User: The target is ribose-5-phosphate isomerase B.

Target sequence: MRIHIATDHAGLEFSTQLQHHLAAAGHDVVDHGPVEYDALDDYPSFCIRAAQAVVRDQEAGIEALGVVFGGSGNGEQIAANKVLGVRAALAWSIATAELAREHNDANVIAIGARQHTFDEAVTFIDRFIATPFSGEERHARRIAQLAAYETDGSLEPDPRAERGQPDVLDADDSSFDPEAG

Starting binder: MSEEAIELLERMLERRSNGEELSEEDVERFVSSILPITARGYLLLFKYMSPASREFFESYIARLRSR

Computed backbone of the complex, before any changes:
Amino acid sequence: MRIHIATDHAGLEFSTQLQHHLAAAGHDVVDHGPVEYDALDDYPSFCIRAAQAVVRDQEAGIEALGVVFGGSGNGEQIAANKVLGVRAALAWSIATAELAREHNDANVIAIGARQHTFDEAVTFIDRFIATPFSGEERHARRIAQLAAYETDGSLEPDPRAERGQPDVLDADDSSFDPEAG
Amino acid sequence: MSEEAIELLERMLERRSNGEELSEEDVERFVSSILPITARGYLLLFKYMSPASREFFESYIARLRSR
């Protein structure tokens, strides 16, 4: 499978080791940078390029996924998700790596390089790559909702708007319930 | 989304609602009529059609035509 990789400076050692691991497993690894340590590098352009490459390969019918690394992985996830058609998921366990694929058809995994050992991170990434989308209709429907939003800003109707009343969020009928979540 | 894309979406919805497979020609035209990566999200849902899936597409098409 083709695997696109990008990182910030905090993930550079993990990225180097990961590339050797994936190549030894027979994957086609593409490194979108950075190549050298530079504490002043700005990671979003690296992550966006990797995410764009995933989308381009998938549009061309090439099986491809992305891996982005950072200190916590949050910024890399956010940057990757700016690319249309990217579903980047932050994973911190085997279960979250599987669910990113099974339920969300995520095409990019984000890892916090300062949050995990290399062996843990490799385990999450290997599980992400090996896990197919489950094919459950409810998950496919939610993905189609994201596609509609990306295409034309379309959203499912707001249930509160269907009541035919102006929304009075600060009135006695407050819809905010901090205990309901 | 263009009028052609909406018409293809409607035709695909009608076929799947009748239990028929999508036409390869209609799929190719639909993919060509919008960004190919976003077309995958719609086509994924068409693979698994249910009453909820039909309602999604019907509601979506209605919103597109009201614009």
């Amino acid at each position: 499978m083709r695997i696109h990789i990008a990182t910030d400076h905090a993930g550079l050692e993990f990225s180097t080791q990961l590339q050797h691991h994936l190549a030894a497993a027979g994957h086609d690894v593409v490194d979108h940078g950075p190549v050298e340590y530079d504490a002043l590098d700005d990671y979003p352009s690296f992550c966006i390029r990797a995410a764009q490459a995933v989308v381009r390969d998938q549009e061309a019918g090439i099986e491809a996924l992305g891996v982005v690394f950072g200190g916590s992985g949050n910024g890399e996830q956010i940057a990757a998700n700016k690319v249309l058609g990217v579903r980047a998921a932050l994973a911190w366990s085997i279960a979250t790596a599987e669910l990113a694929r099974e339920h969300n058809d995520a095409n990019v995994i984000a890892i916090g390089a300062r949050q995990h050992t290399f062996d843990e991170a490799v385990t999450f990434i290997d599980r992400f790559i090996a896990t197919p989308f489950s094919g459950e209709e409810r998950h496919a429907r939610r993905i189609a909702q994201l596609a509609a939003y990306e295409t034309d800003g379309s959203l499912e109707p707001d249930p509160r708007a269907e009541r035919g009343q102006p929304d009075v969020l600060d009135a006695d009928d407050s819809s905010f319930d901090p205990e309901a979540g | 989304m263009s009028e052609e894309a909406i018409e293809l979406l409607e035709r695909m919805l009608e076929r799947r609602s009748n239990g028929e497979e999508l036409s390869e020609e209609d799929v190719e035209r639909f993919v060509s009529s919008i960004l190919p990566i976003t077309a995958r999200g719609y086509l994924l849902l068409f693979k698994y059609m249910s009453p909820a899936s039909r309602e999604f597409f019907e509601s979506y098409i209605a919103r597109l035509r009201s614009r």

Reply: Every structure and effect on binding described here comes from computation, not from experiment.

User: What does I37S do in the binder's third helix?

Reply: I37 has no reliable contacts, because the starting design cannot be placed on the target with confidence. The mutation is expected to help greatly, and this variant becomes the current lead. S37 rests against target V55, makes a backbone hydrogen bond to E59 and hydrogen bonds to the backbone of L84. A small polar side chain probably fits where a larger, greasy one cannot.

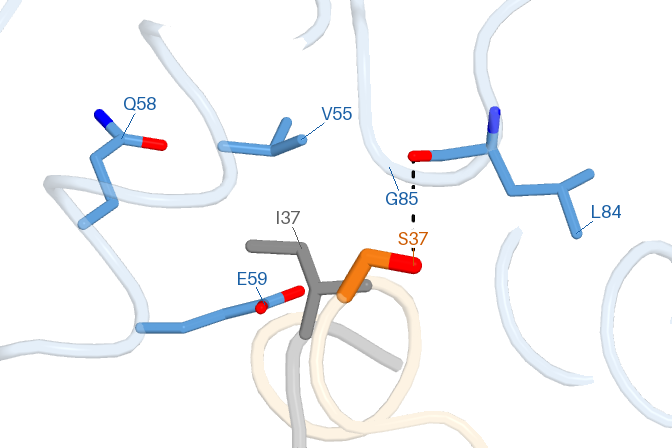
I37S beside target V55, E59 and L84, with the old side chain gray, the new one orange and target residues blue. In every panel, a dashed line is a polar contact in that particular model; some don't hold up in repeat predictions, and the text doesn't count them.

User: What about adding A52E/F56W?

Reply: Binder A52, in a loop, touches target R141, while F56 in helix 4 lies against R141, A144, Q145 and E156. Predicted binding is improved, so both mutations are carried forward. W56 keeps the first three partners, reaches A148 and hydrogen bonds to E156, whereas E52 sits near the like-charged target E137. Tryptophan's broader ring and its NH donor may explain the gain, though neither mutation is tested alone.

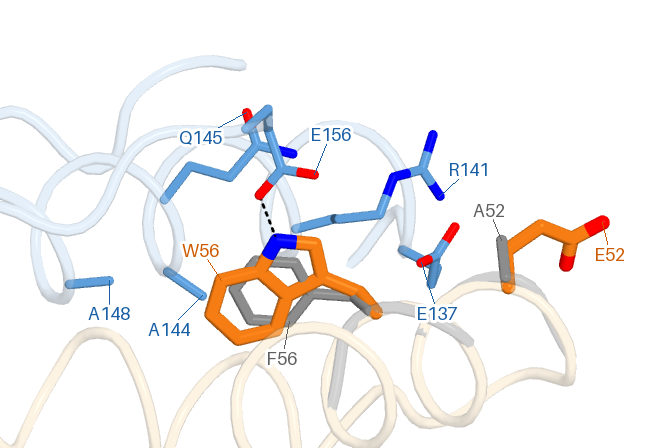
A52E/F56W with target E137, R141, A144, Q145, A148 and E156.

User: How does L44N/R63L compare with that lead?

Reply: L44 in helix 3 contacts target D105 and I143. R63 in helix 4 hydrogen bonds to target S154 and forms a salt bridge with E156. The pair is expected to hurt badly, leaving no dependable binding position. Losing either the nonpolar packing or the charge pairing could be responsible.

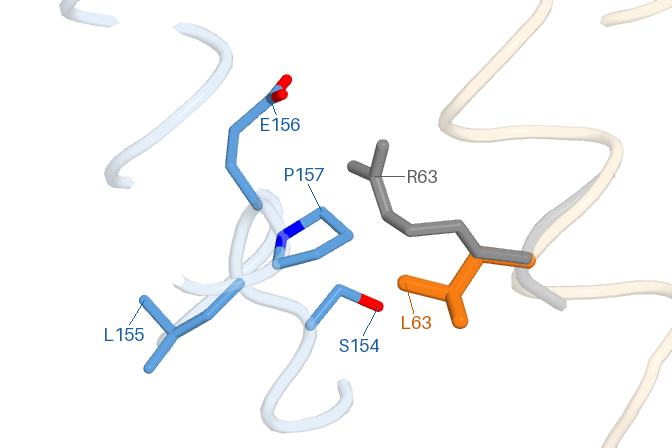
R63L near target S154, L155, E156 and P157.

User: And T38F/R67Y?

Reply: T38 in helix 3 leans on target E150 and hydrogen bonds to T151. The binder's terminal R67 forms a salt bridge with target D152 and bonds to its backbone. Predicted binding is sharply reduced, and the complex becomes uncertain. Phenylalanine lacks threonine's hydroxyl and tyrosine lacks arginine's charge, so either swap may be costly.

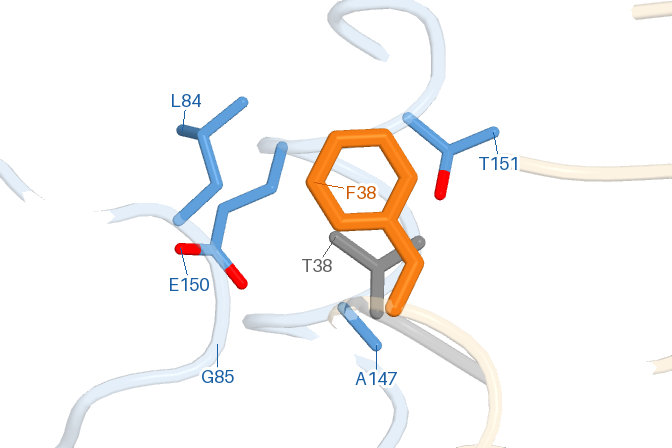
T38F among target L84, G85, A147, E150 and T151.

User: What happens with S37L?

Reply: In the current lead, binder S37 makes a backbone hydrogen bond to target E59. Leucine is expected to hurt severely, and no convincing arrangement emerges. Since the starting isoleucine also gives none, this spot seems poorly suited to a bulky hydrophobic side chain.

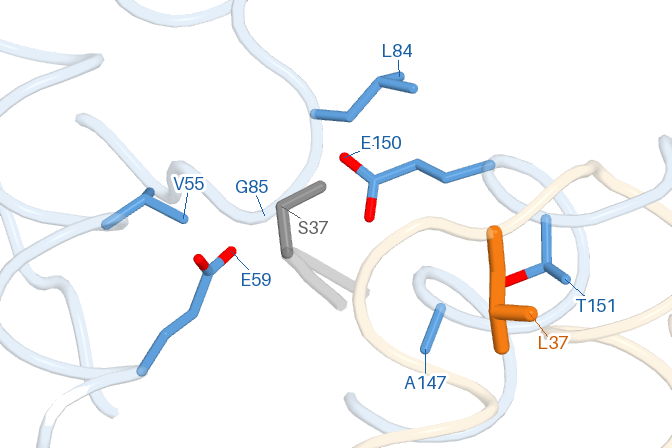
S37L overlaid on the earlier design's pose, near target V55, E59, L84 and G85.

User: What is the prediction for F30Y/W56E?

Reply: F30 in helix 2 has no consistent target partner, while W56 covers target R141, A144, Q145 and A148 and hydrogen bonds to E156. There is a large reduction in predicted binding, with no trustworthy placement. W56E is the likelier cause, since it removes a broad ring and puts an acid near E156, but F30Y cannot be excluded.

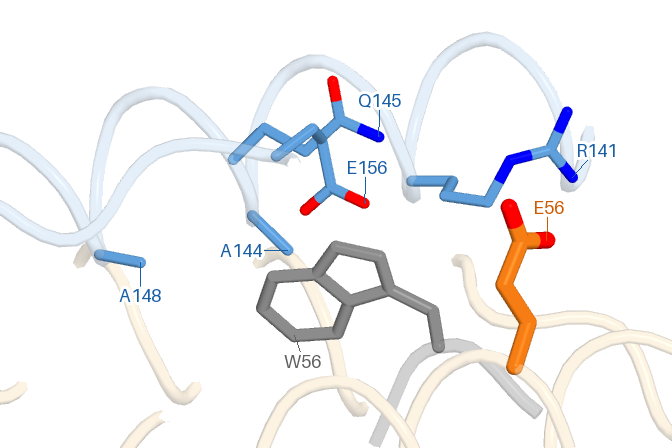
W56E overlaid on the earlier design's pose, with target R141, A144, Q145, A148 and E156.

User: How about G41M, in helix 3?

Reply: Binder G41 only grazes target A140, I143, A144 and A147. The mutation is expected to hurt. M41 settles against target F133, A140 and I143, and binder L35 picks up E59 and L84, but S37 and T38 lose their hydrogen bonds to target E59 and T151. The added bulk probably shifts the helix, gaining packing at the expense of polar contacts nearby.

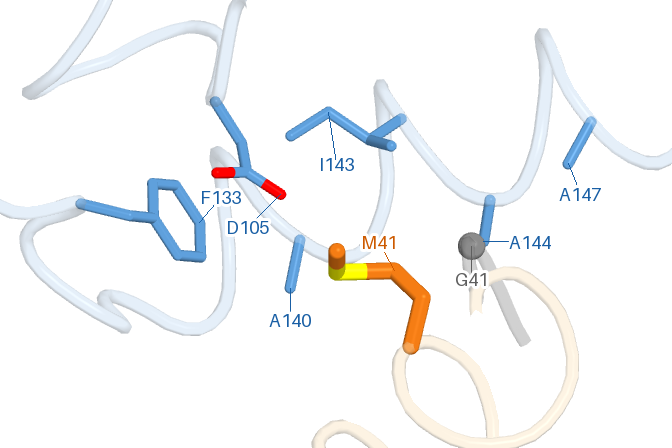
G41M facing target F133, A140, I143, A144 and A147.

User: What does Y42N/S50D do?

Reply: Y42 in helix 3 lies across target A147, A148 and T151, hydrogen bonding to the last. Binder S50, in a loop, touches and hydrogen bonds to target E137. Predicted binding is greatly reduced, and the binder has no clear position. Asparagine probably cannot cover the same surface, and aspartate may repel E137; their effects are not separated here.

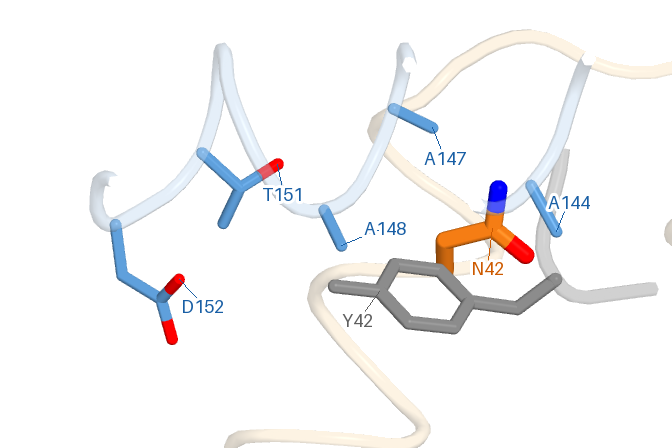
Y42N beside target A144, A147, A148, T151 and D152.

User: And Y60K, in helix 4?

Reply: Binder Y60 sits against target A148, D152 and S154 and hydrogen bonds to D152. This swap is expected to hurt a great deal. K60 forms a salt bridge with D152 and a hydrogen bond to S154, but no longer covers A148. Binder Y42 also loses target T151, and R63 loses its bond to S154. A new charge pair apparently cannot replace the ring's packing and the neighbouring contacts.

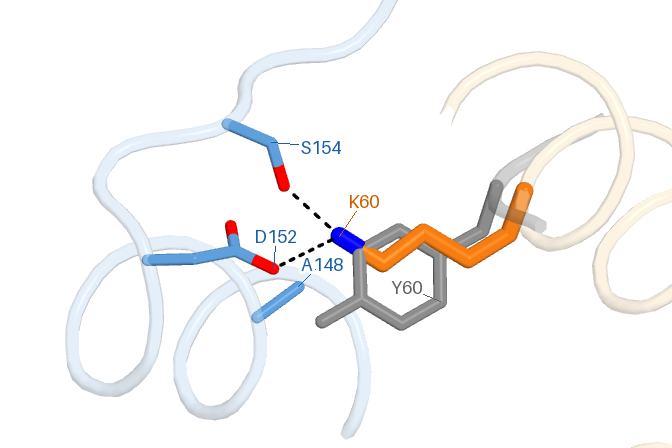
Y60K with target A148, D152 and S154.

User: How does I34Y/T38F fare?

Reply: Binder I34, in a loop, just brushes target T151, while T38 hydrogen bonds to it and contacts E150. Predicted binding is much reduced, with no reliable complex to inspect. T38F is shared with T38F/R67Y, which casts suspicion on a bulky ring here without isolating it.

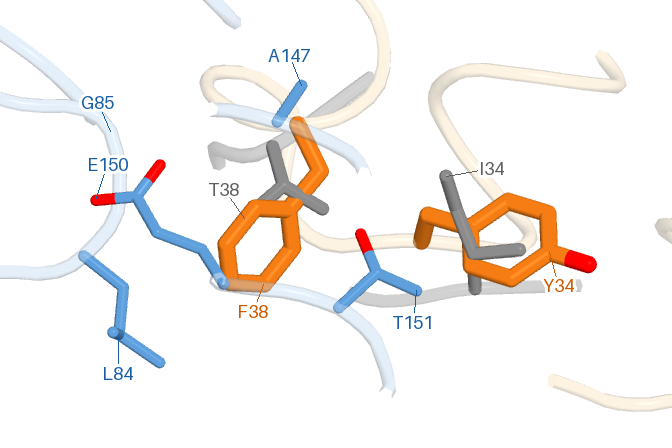
I34Y/T38F near target L84, G85, A147, E150 and T151.

User: What about L44K alone?

Reply: Binder L44 nestles against target D105 and I143. Lysine is expected to hurt substantially, and the binder no longer docks convincingly. Although the acidic D105 might seem to invite a positive charge, the position appears to depend on leucine's nonpolar packing.

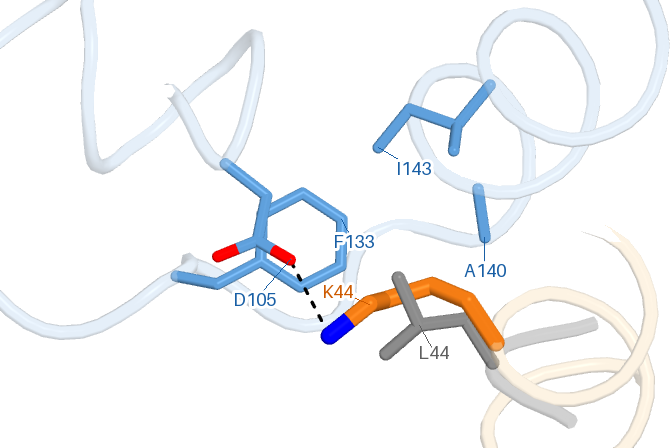
L44K among target D105, F133, A140 and I143.

User: What does S59R do in helix 4?

Reply: Binder S59 makes no lasting contact with the target. With arginine, predicted binding is improved, and this variant becomes the current lead. R59 forms a salt bridge with target E156, and binder W56 now packs against that glutamate too. The long, positive side chain likely reaches an acid that serine cannot, without giving up an existing contact.

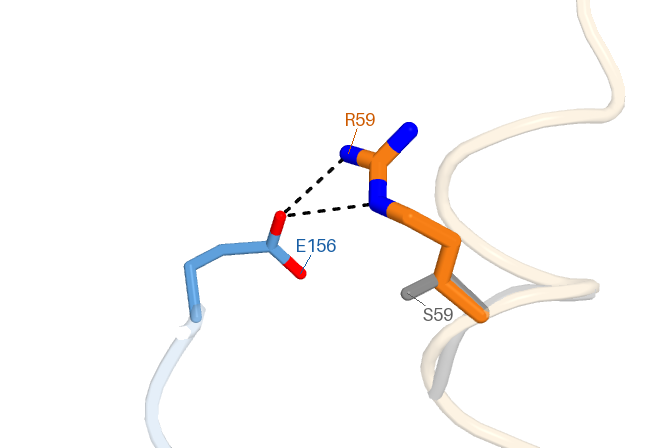
S59R and target E156.

User: How does Y42M compare with the current lead?

Reply: Binder Y42 covers target A147, A148 and T151 and hydrogen bonds to T151. The mutation is expected to hurt heavily. M42 keeps both alanines but loses T151, and among other shifts, binder R40 loses its salt bridge to target D105. Hydrophobicity alone seems insufficient, suggesting that tyrosine's shape and hydroxyl matter.

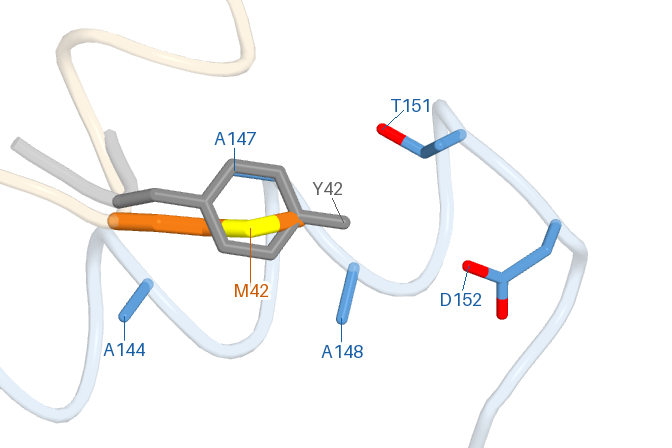
Y42M beside target A144, A147, A148, T151 and D152.

User: And S53G, in the loop before helix 4?

Reply: Binder S53 hydrogen bonds to target E137. Predicted binding is essentially unchanged, and the current lead keeps serine. G53 bonds to E137 through the backbone, and binder L45 and S50 make new contacts with it, while others disappear, including the hydrogen bond from W56 to target E156. The gains and losses plausibly cancel.

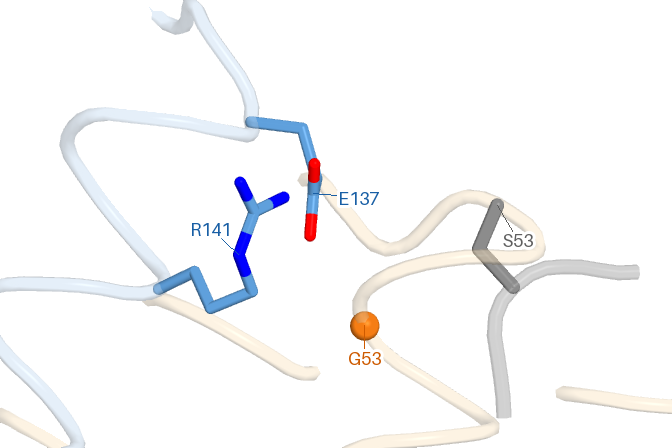
S53G near target E137 and R141, with the old binder overlaid on the new pose.

User: What happens with Y48V, in helix 3?

Reply: Binder Y48 rests on target F133, G135 and A140. Valine reduces predicted binding. V48 touches G135 and E137 but misses F133 and A140, and binder Y42 loses its packing against target A148 and T151. The short side chain probably cannot span the patch that the ring covers.

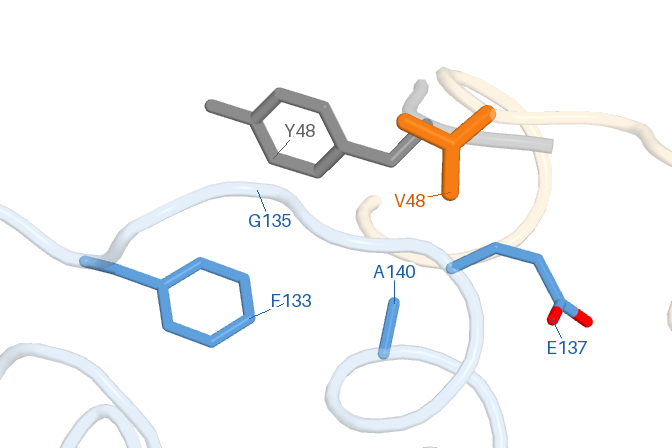
Y48V with target F133, G135, E137 and A140.

User: What about T38F/S50D?

Reply: Binder T38 contacts target E150 and hydrogen bonds to T151, while S50 makes a backbone hydrogen bond to target E137. Together the mutations are expected to hurt considerably, and no credible binding position remains. Crowding near T151 and repulsion from E137 are both plausible, but neither mutation appears alone.

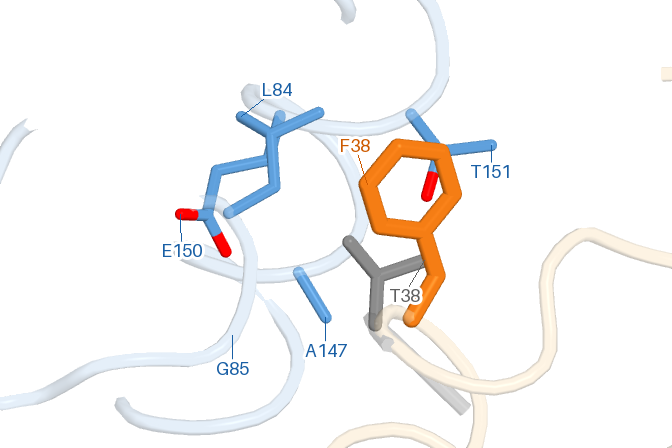
T38F beside target L84, G85, A147, E150 and T151.

User: Which design is best overall?

Reply: The I37S/A52E/F56W/S59R variant, which has a confidently modelled interface and greatly improved predicted binding over the start.

Its sequence: MSEEAIELLERMLERRSNGEELSEEDVERFVSSILPSTARGYLLLFKYMSPESREWFERYIARLRSR

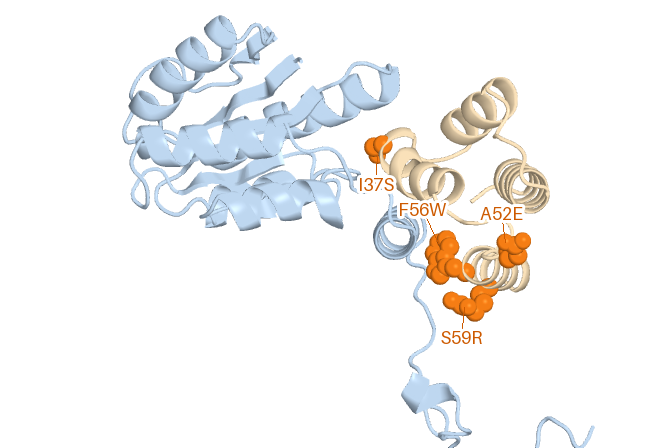
The final complex, with the target pale blue, the binder pale orange and side chains that differ from the start as orange spheres.

User: What does this target want from a binder?

Reply: The predictions favor nonpolar and aromatic side chains along the target helix from A140 to T151, surrounded by polar contacts. In binder helix 3, that means leucines at 44 and 45, a tyrosine at 42 that bonds to target T151, and another at 48 that reaches F133. In helix 4, W56 and Y60 combine ring packing with hydrogen bonds to target E156 and D152.

They also favor small residues where the fit looks close: serine at binder position 37, glycine at 41 and, less certainly, threonine at 38. The target's acids are met by arginines or hydrogen bond donors, with binder R59 and R63 at E156, R40 at D105, and the loop carrying S50 and S53 at E137. Position 53 tolerates glycine.

The predictions argue against bulk at binder positions 37 and 41, lysine at 44, and giving up the rings at 42, 48 and 60, even in exchange for a salt bridge. Acids at 50 and 56 and phenylalanine at 38 also look risky, though that evidence comes only from paired mutations.